# Shaping a helical minibinder against a bacterial peptidase A2 domain

This site asks a binder to cover greasy side chains while accommodating the charged ones beside them. The target, a bacterial peptidase A2 domain-containing protein, offers phenylalanine, proline, valine and leucine among glutamates and arginines, and burying a charge without a partner is costly. All structures and outcomes here are computed, and none has been checked by experiment.

Target sequence: MTSMGLFRVSAHLTGPTGQNETVELLVDTGATFLVVPRALAERLELRPTRMCPIQTAGGRKETWPLAEVRLRLDGQEVTTPCLIAAEGPALLGAVALESLLLAADPVARRLVPVEGFVGSSPPRSPVHRAA

Starting minibinder: QELESFLRRLVENSDEESSSFTREMWSIYEEARNSRSRRELIRLLQALAGLFFRYLREVDELSAEIIEGFLEVFRFIRDRIREAAQ

Structure prediction before any mutation:
């Protein structure tokens, strides 16, 4: 098993009753949602109110509990849907990234703003240079 | 083409509960397809996220196919933002 192309970021999760933790999220753009393992969901007192259909890697359709959690990452905060998994690592999937306007840079192994994805972070040209 | 055909099918086949969501998704896709403004595309990406979160909260019987539609439009708009960079 390899984890090439995946990386971790530190994020702050807050549940509906104010319980909160700083956690390591495995950035996995092949995953649709933020995924929280059940032990963490219980500590955050997440309230799964419905079941969400998902498609597993084997092509089977499953339904997993769906909740909402407040996610703070990279100076931004959003309330985002999350799936609750019976076990495994917490995952940061595509939908949460899109809602924060972040993109994964798997080569640099970091998150970058979508607005600045093609430009550099350190002093940028005030205007894109022609050629 | 493939995405457009897929989205049209979602609109045509969605039930009453989901139909406003698939129509709005289509509208966002159309605006994004026709936009050359990076700022407008970012606004559309945010609108799509809001629509998706409403879908997840409000619709009783969620559809894996409609969720895939949201993902595909997210990807489309992000690619358009990248193309619009100057």
């Amino acid at each position: 098993m390899t984890s090439m192309g995946l990386f971790r970021v530190s994020a702050h999760l807050t549940g509906p009753t104010g319980q909160n933790e700083t956690v390591e999220l495995l950035v996995d753009t092949g995953a649709t949602f933020l995924v929280v393992p059940r032990a963490l969901a219980e500590r955050l007192e997440l309230r799964p109110t419905r079941m969400c259909p998902i498609q597993t890697a084997g092509g089977r359709k499953e339904t997993w509990p769906l909740a909402e959690v407040r996610l703070r990452l990279d100076g931004q905060e959003v309330t985002t849907p999350c799936l609750i998994a019976a076990e495994g690592p917490a995952l940061l999937g595509a939908v949460a990234l899109e809602s924060l306007l972040l993109a994964a840079d798997p080569v640099a192994r970091r998150l970058v703003p979508v607005e600045g994805f093609v430009g550099s972070s350190p002093p940028r040209s005030p205007v894109h240079r022609a050629a | 083409q493939e995405l457009e055909s897929f989205l049209r099918r979602l609109v045509e086949n969605s039930d009453e509960e989901s139909s406003s969501f698939t129509r709005e998704m289509w509208s966002i896709y159309e605006e994004a397809r026709n936009s050359r403004s990076r700022r407008e595309l970012i606004r559309l990406l945010q609108a799509l996220a809001g629509l998706f979160f409403r879908y997840l909260r409000e619709v009783d019987e969620l559809s894996a196919e409609i969720i895939e539609g949201f993902l595909e439009v997210f990807r489309f708009i992000r690619d358009r933002i990248r193309e619009a960079a100057q």

The 86-residue binder meets the site with helices 3 and 4 and the loop between them. Each mutant is compared with the reference, the best design so far. Target residues are labelled as such, and all others belong to the binder.

## Along helix 3 and across to helix 4

With Arg57Val, computed binding goes down. Arg57, on helix 3, forms a salt bridge with target Glu68, which a short, uncharged valine cannot replace. The mutant has no reliable docked position, so the lost bridge is only a likely cause.

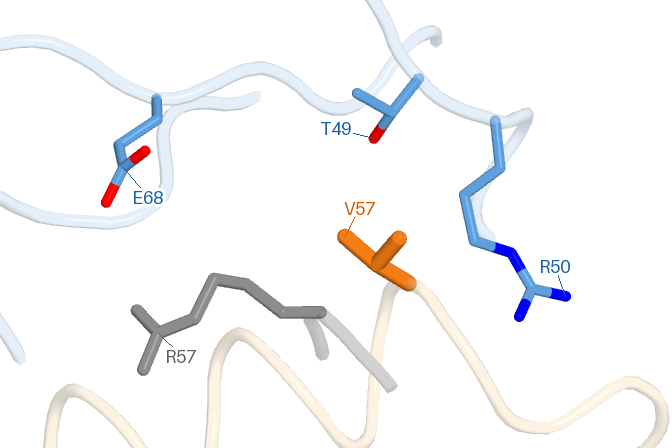
Arg57Val near target Thr49, Arg50 and Glu68, with the old side chain gray, the new one orange and target residues blue. These views use one predicted model apiece and draw its polar contacts as dashes; a bond that most other predictions lack is treated as absent in the text.

Phe53Val with Phe74Gln is predicted to be neutral. On helix 3, Phe53 lies against target Pro81, Val95 and Ser99, whereas the smaller valine reaches only the proline. On helix 4, Gln74 keeps the old ring's contact with target Glu98 and adds a hydrogen bond to it. The binder shifts, and the gain may offset the loss.

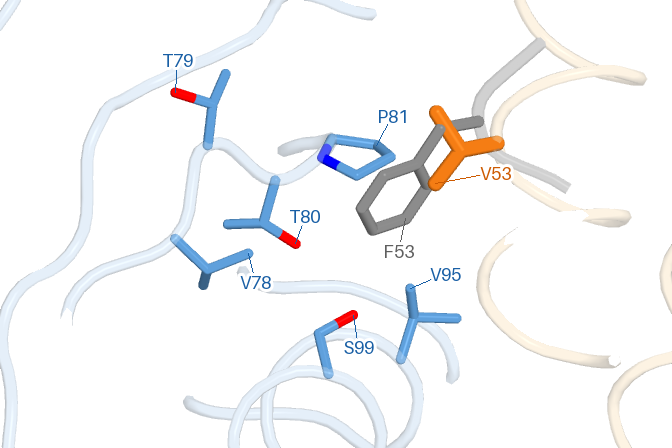
Phe53Val with target Thr79, Pro81, Val95 and Ser99.

Arg38Asn with Ala64Lys lowers computed binding. In the reference, Arg38 on helix 3 hydrogen-bonds to the backbone of target Val114 and Glu115, and Ala64 on helix 4 sits against target Pro53. Asparagine may be too short or lysine too bulky, but the mutant's placement is too uncertain to tell.

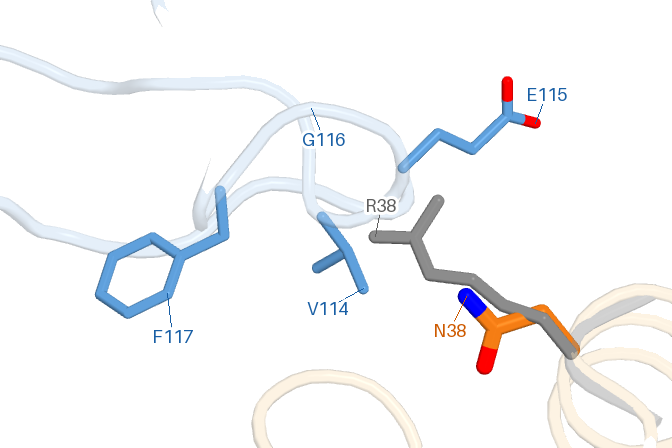
Arg38Asn overlaid on the reference pose, near target Val114, Glu115 and Phe117.

The single swap Phe52Lys is predicted to be deleterious. The ring on helix 3 rests against target Phe33 and Val95, an oily patch with nothing to compensate a positive charge. That mismatch may be why no convincing complex emerges.

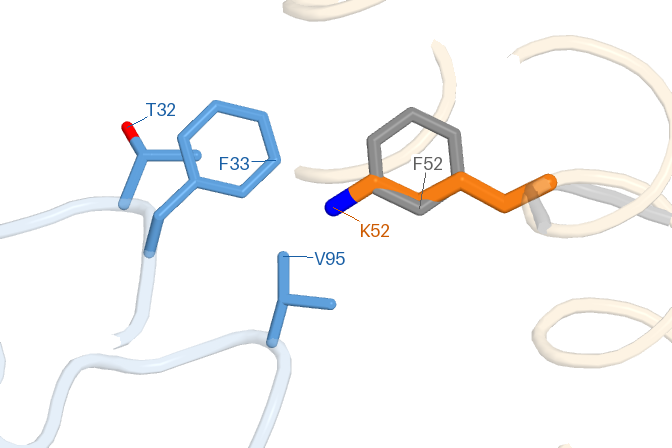
Phe52Lys overlaid on the reference pose, near target Thr32, Phe33 and Val95.

## The flanks of the two helices

Leu45Ile with Ile81Pro leaves computed binding about level. On helix 3, Ile45 settles against target Glu98 and Leu101, which leucine only grazes. Pro81, near the end of helix 4, gives up a faint contact with target Val114. As the binder moves, Ile42 gains target Leu101, Phe53 trades target Val95 for Glu68, and Asp60 loses its backbone hydrogen bond to target Arg50. These changes appear to cancel.

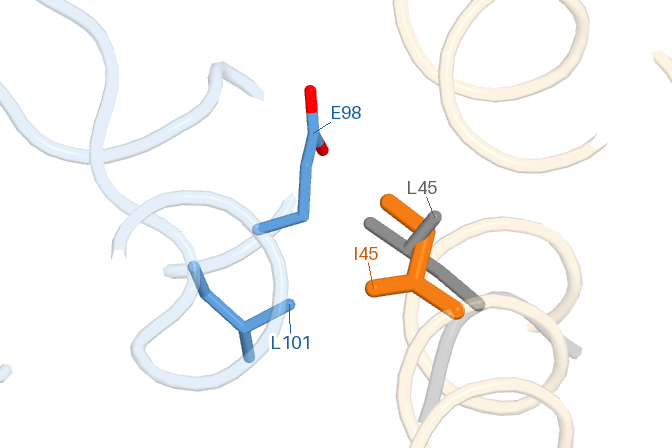
Leu45Ile beside target Glu98 and Leu101.

Computed binding goes up with Arg75Lys, which becomes the reference. Neither side chain at this helix 4 position touches the target consistently. The binder does shift, bringing Ile42 against target Leu101, so the benefit may be indirect.

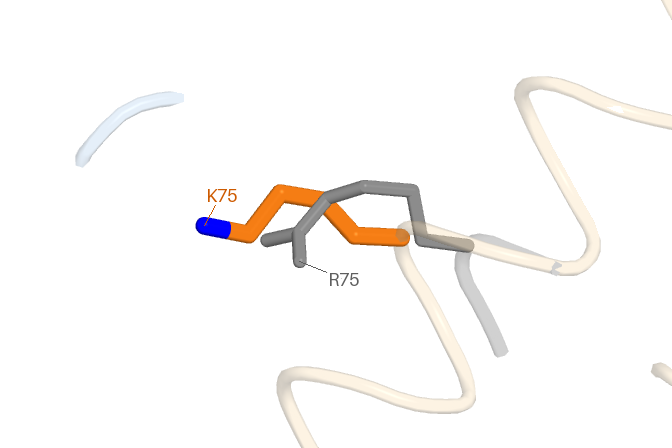
Arg75Lys, with no target residue near enough to be drawn.

The pair Ile42Asn and Val59Gln is predicted to be deleterious. Ile42 on helix 3 lies against target Leu101, Val114 and Glu115, while Val59 in the loop makes a backbone hydrogen bond with target Arg50. Both swaps replace a branched hydrocarbon with a polar amide. Without a dependable pose, neither can be singled out.

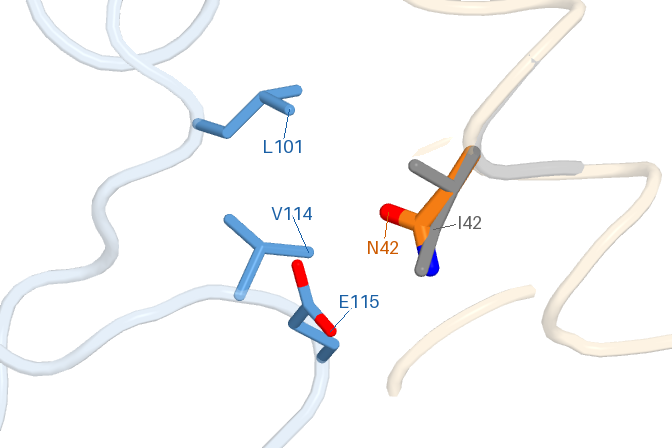
Ile42Asn overlaid on the reference pose, near target Leu101, Val114 and Glu115.

## Helix 3 and the approach to the loop

Arg57Asn with Ile81Val sends computed binding down. Arg57 provides the salt bridge to target Glu68 and a backbone hydrogen bond with target Arg50, but asparagine only brushes these residues. Val81 loses isoleucine's contact with target Val114. The binder also shifts, parting Ile42 from target Leu101 and Ala49 from target Ser99.

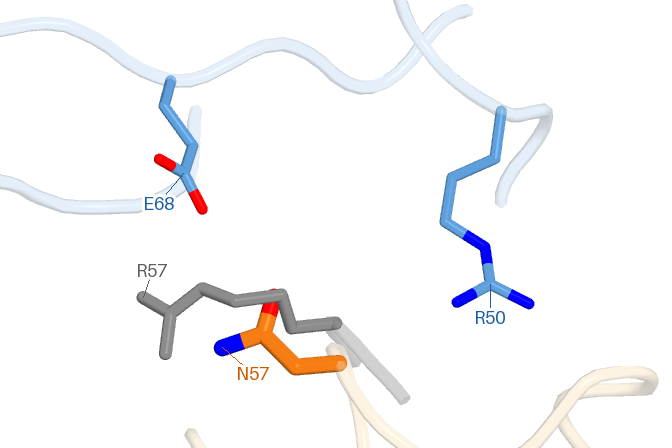
Arg57Asn beside target Arg50 and Glu68.

For Arg57Gln with Glu61Asn, computed binding falls. Glutamine reaches target Glu68, but with a neutral hydrogen bond in place of the salt bridge, and Asn61 in the loop drops a marginal contact with target Arg50. Phe53 and Phe74 also lose target Val95. Together with the valine and asparagine mutants, this suggests that position 57 needs charge as well as reach, although only valine is tested alone.

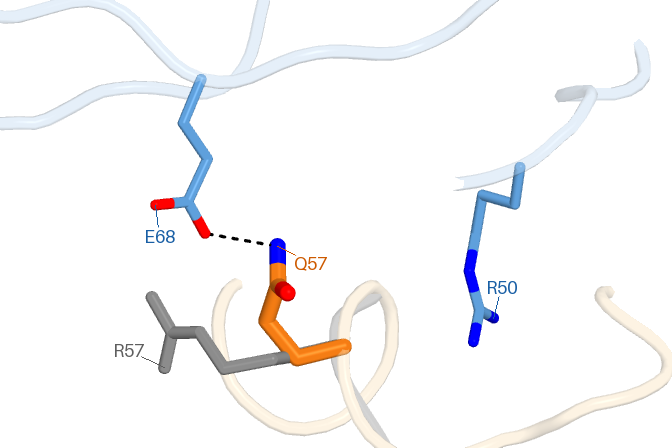
Arg57Gln beside target Arg50 and Glu68.

Ala49Asn with Gly50Arg is predicted to be beneficial, and both helix 3 swaps join Lys75 in the reference. Where alanine simply touches target Ser99, asparagine hydrogen-bonds to it. Position 50 makes no lasting target contact before or after, though replacing glycine generally steadies a helix. Elsewhere Ile67 gains target Phe33, while Phe53 leaves target Ser99 and Arg57 loses its backbone hydrogen bond. Either swap could account for the gain.

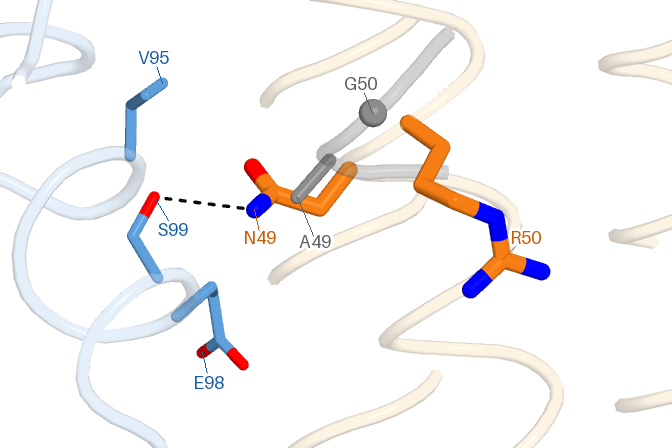
Ala49Asn and Gly50Arg, with target Val95, Glu98 and Ser99.

Computed binding drops sharply with Phe52His. Phenylalanine here covers target Thr32, Phe33 and Val95. Histidine keeps a ring, but a smaller and more polar one, and the mutant cannot be placed with confidence. As with lysine, the likely lesson is that this patch prefers a nonpolar partner.

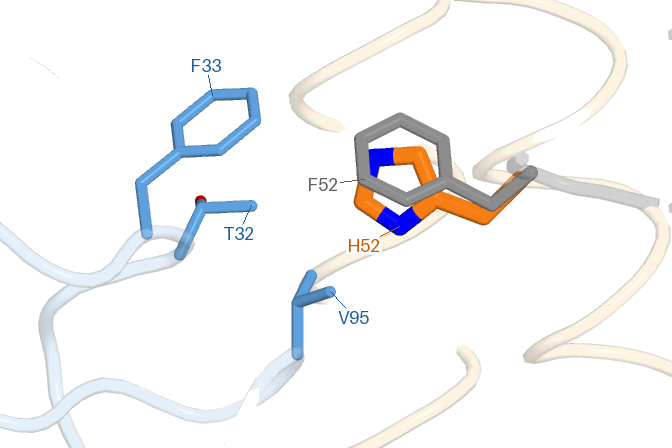
Phe52His overlaid on the reference pose, near target Thr32, Phe33 and Val95.

Combining Leu56Val and Arg82Leu is predicted to be deleterious. On helix 3, Val56 keeps target Phe33 and the backbone hydrogen bond with target Arg50, but falls short of target Pro81. On helix 4, Leu82 loses arginine's contacts with target Phe117 and Val118. Both side chains are shorter, and either loss could matter.

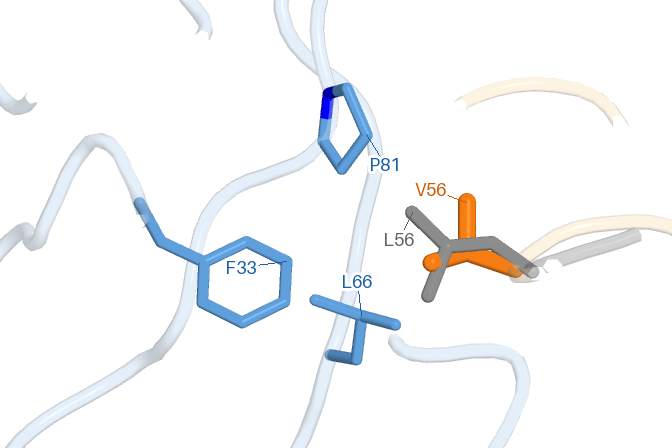
Leu56Val with target Phe33, Leu66 and Pro81.

## The central face and its rim

Phe53Leu with Phe74Met raises computed binding by a large margin and is carried forward. In the reference, Phe53 touches just target Pro81, and Phe74 just target Glu98. Leu53 extends its contact to target Glu68 and Thr79, and Met74 spreads over target Val95, Glu98 and Ser99.

The binder reseats, with Arg38 exchanging its hydrogen bonds to the target backbone for a salt bridge with target Glu115, and Asn49 bonding to the backbone of target Thr79. Flexible nonpolar chains may fit here better than rigid rings. Valine and glutamine at these positions were predicted to be neutral in an earlier reference, so removing the rings is probably not enough. Neither swap is tested alone.

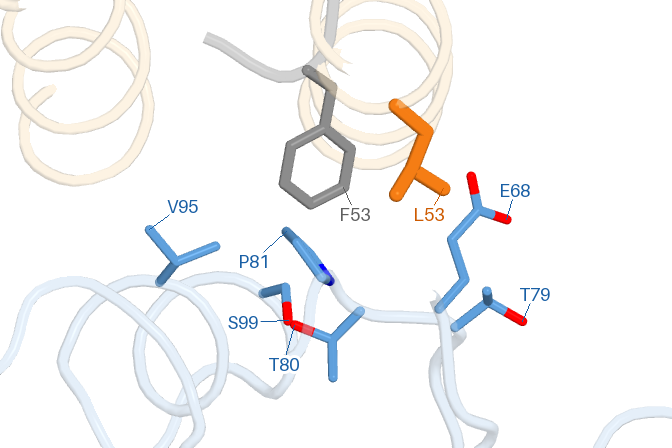
Phe53Leu with target Glu68, Thr79, Pro81, Val95 and Ser99.

Glu24Ala with Leu62Ile makes little difference to computed binding. Position 24, on helix 2, has no stable contact with the target either way. In the loop, Ile62 keeps leucine's contact with target Arg50 and adds target Cys52. Nearby packing is reshuffled, with Phe70 gaining target Val95 as Phe52 and Met74 lose it.

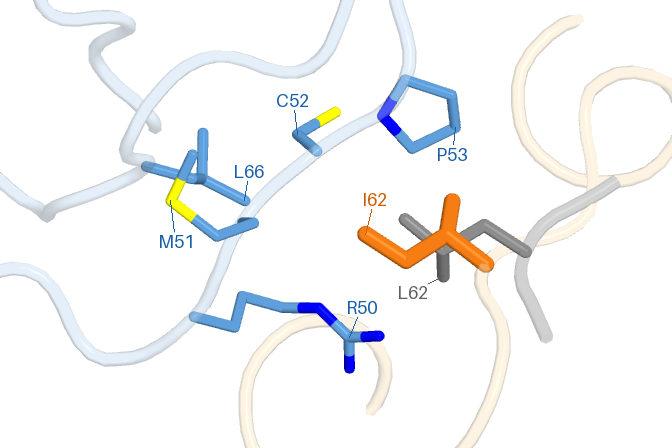
Leu62Ile beside target Arg50, Cys52 and Pro53.

Arg38Lys with Ile42Glu is predicted to be neutral. Lysine preserves the salt bridge to target Glu115. Ile42 now only skims target Leu101, so there is little packing to lose. Glu42 brings a negative charge close to target Glu115, a repulsion that the neighbouring lysine may soften.

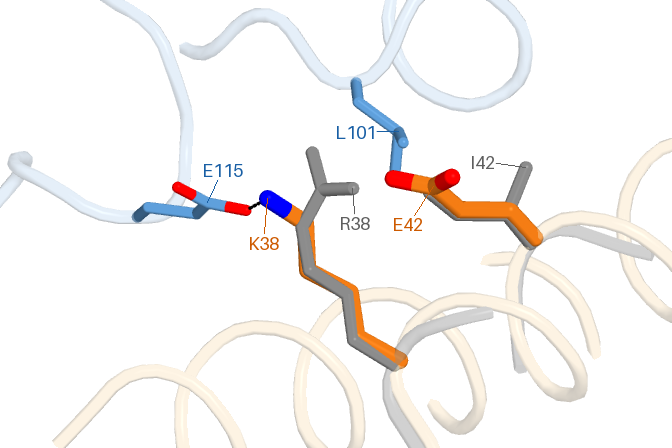
Arg38Lys and Ile42Glu near target Leu101 and Glu115.

With Lys75Val and Asp79Asn, both on helix 4, computed binding holds steady. Lys75 touches target Glu98 in this reference, and valine does too, suggesting that the charge is dispensable. Asn79 gives up only a glancing contact with target Ser121, while Arg78 loses some packing against target Glu98.

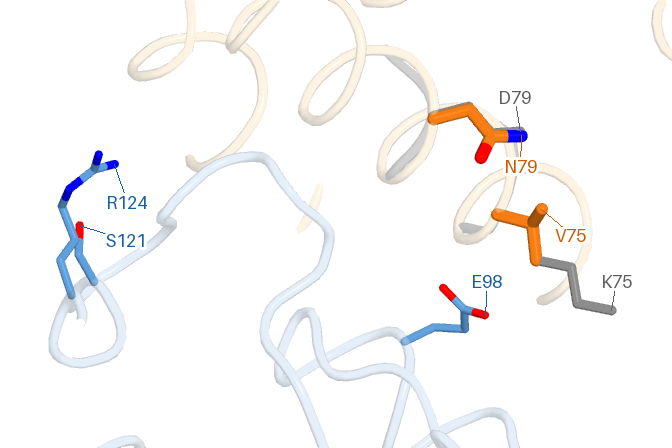
Lys75Val and Asp79Asn with target Glu98, Ser121 and Arg124.

## What the target wants

The best design carries Ala49Asn, Gly50Arg, Phe53Leu, Phe74Met and Arg75Lys. Its predicted binding is far better than that of the starting design, and its interface is modelled with confidence.

Final sequence: QELESFLRRLVENSDEESSSFTREMWSIYEEARNSRSRRELIRLLQALNRLFLRYLREVDELSAEIIEGFLEVMKFIRDRIREAAQ

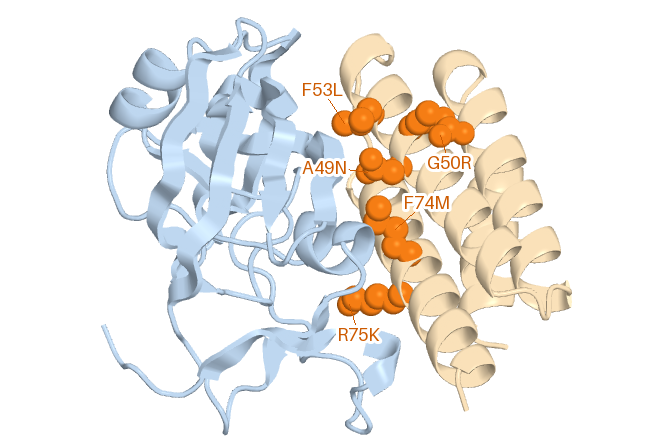
The final complex, with the target pale blue, the binder pale orange and the changed side chains as orange spheres.

The predictions favor a nonpolar centre. Phe52 covers target Phe33 and Val95, and Leu56 reaches target Phe33, Leu66 and Pro81. Leu53 and Met74, supported as a pair, fit against target Pro81 and Val95 respectively.

Around this centre, they favor long, positive side chains facing the target's glutamates: Arg57 for target Glu68, and arginine or lysine at 38 for target Glu115. Arg78 pairs with target Glu98 in the model but is never swapped. Hydrogen bonds complete the interface, from Asn49 to the backbone of target Thr79 and from the backbone at 56, 59 and 60 to target Arg50.

The clearest things to avoid, by these predictions, are a charged or polar residue at 52 and an uncharged one at 57. Shortening Leu56 or Arg82 also looks risky, on the evidence of a paired swap, while positions 24, 62 and 79 appear more forgiving.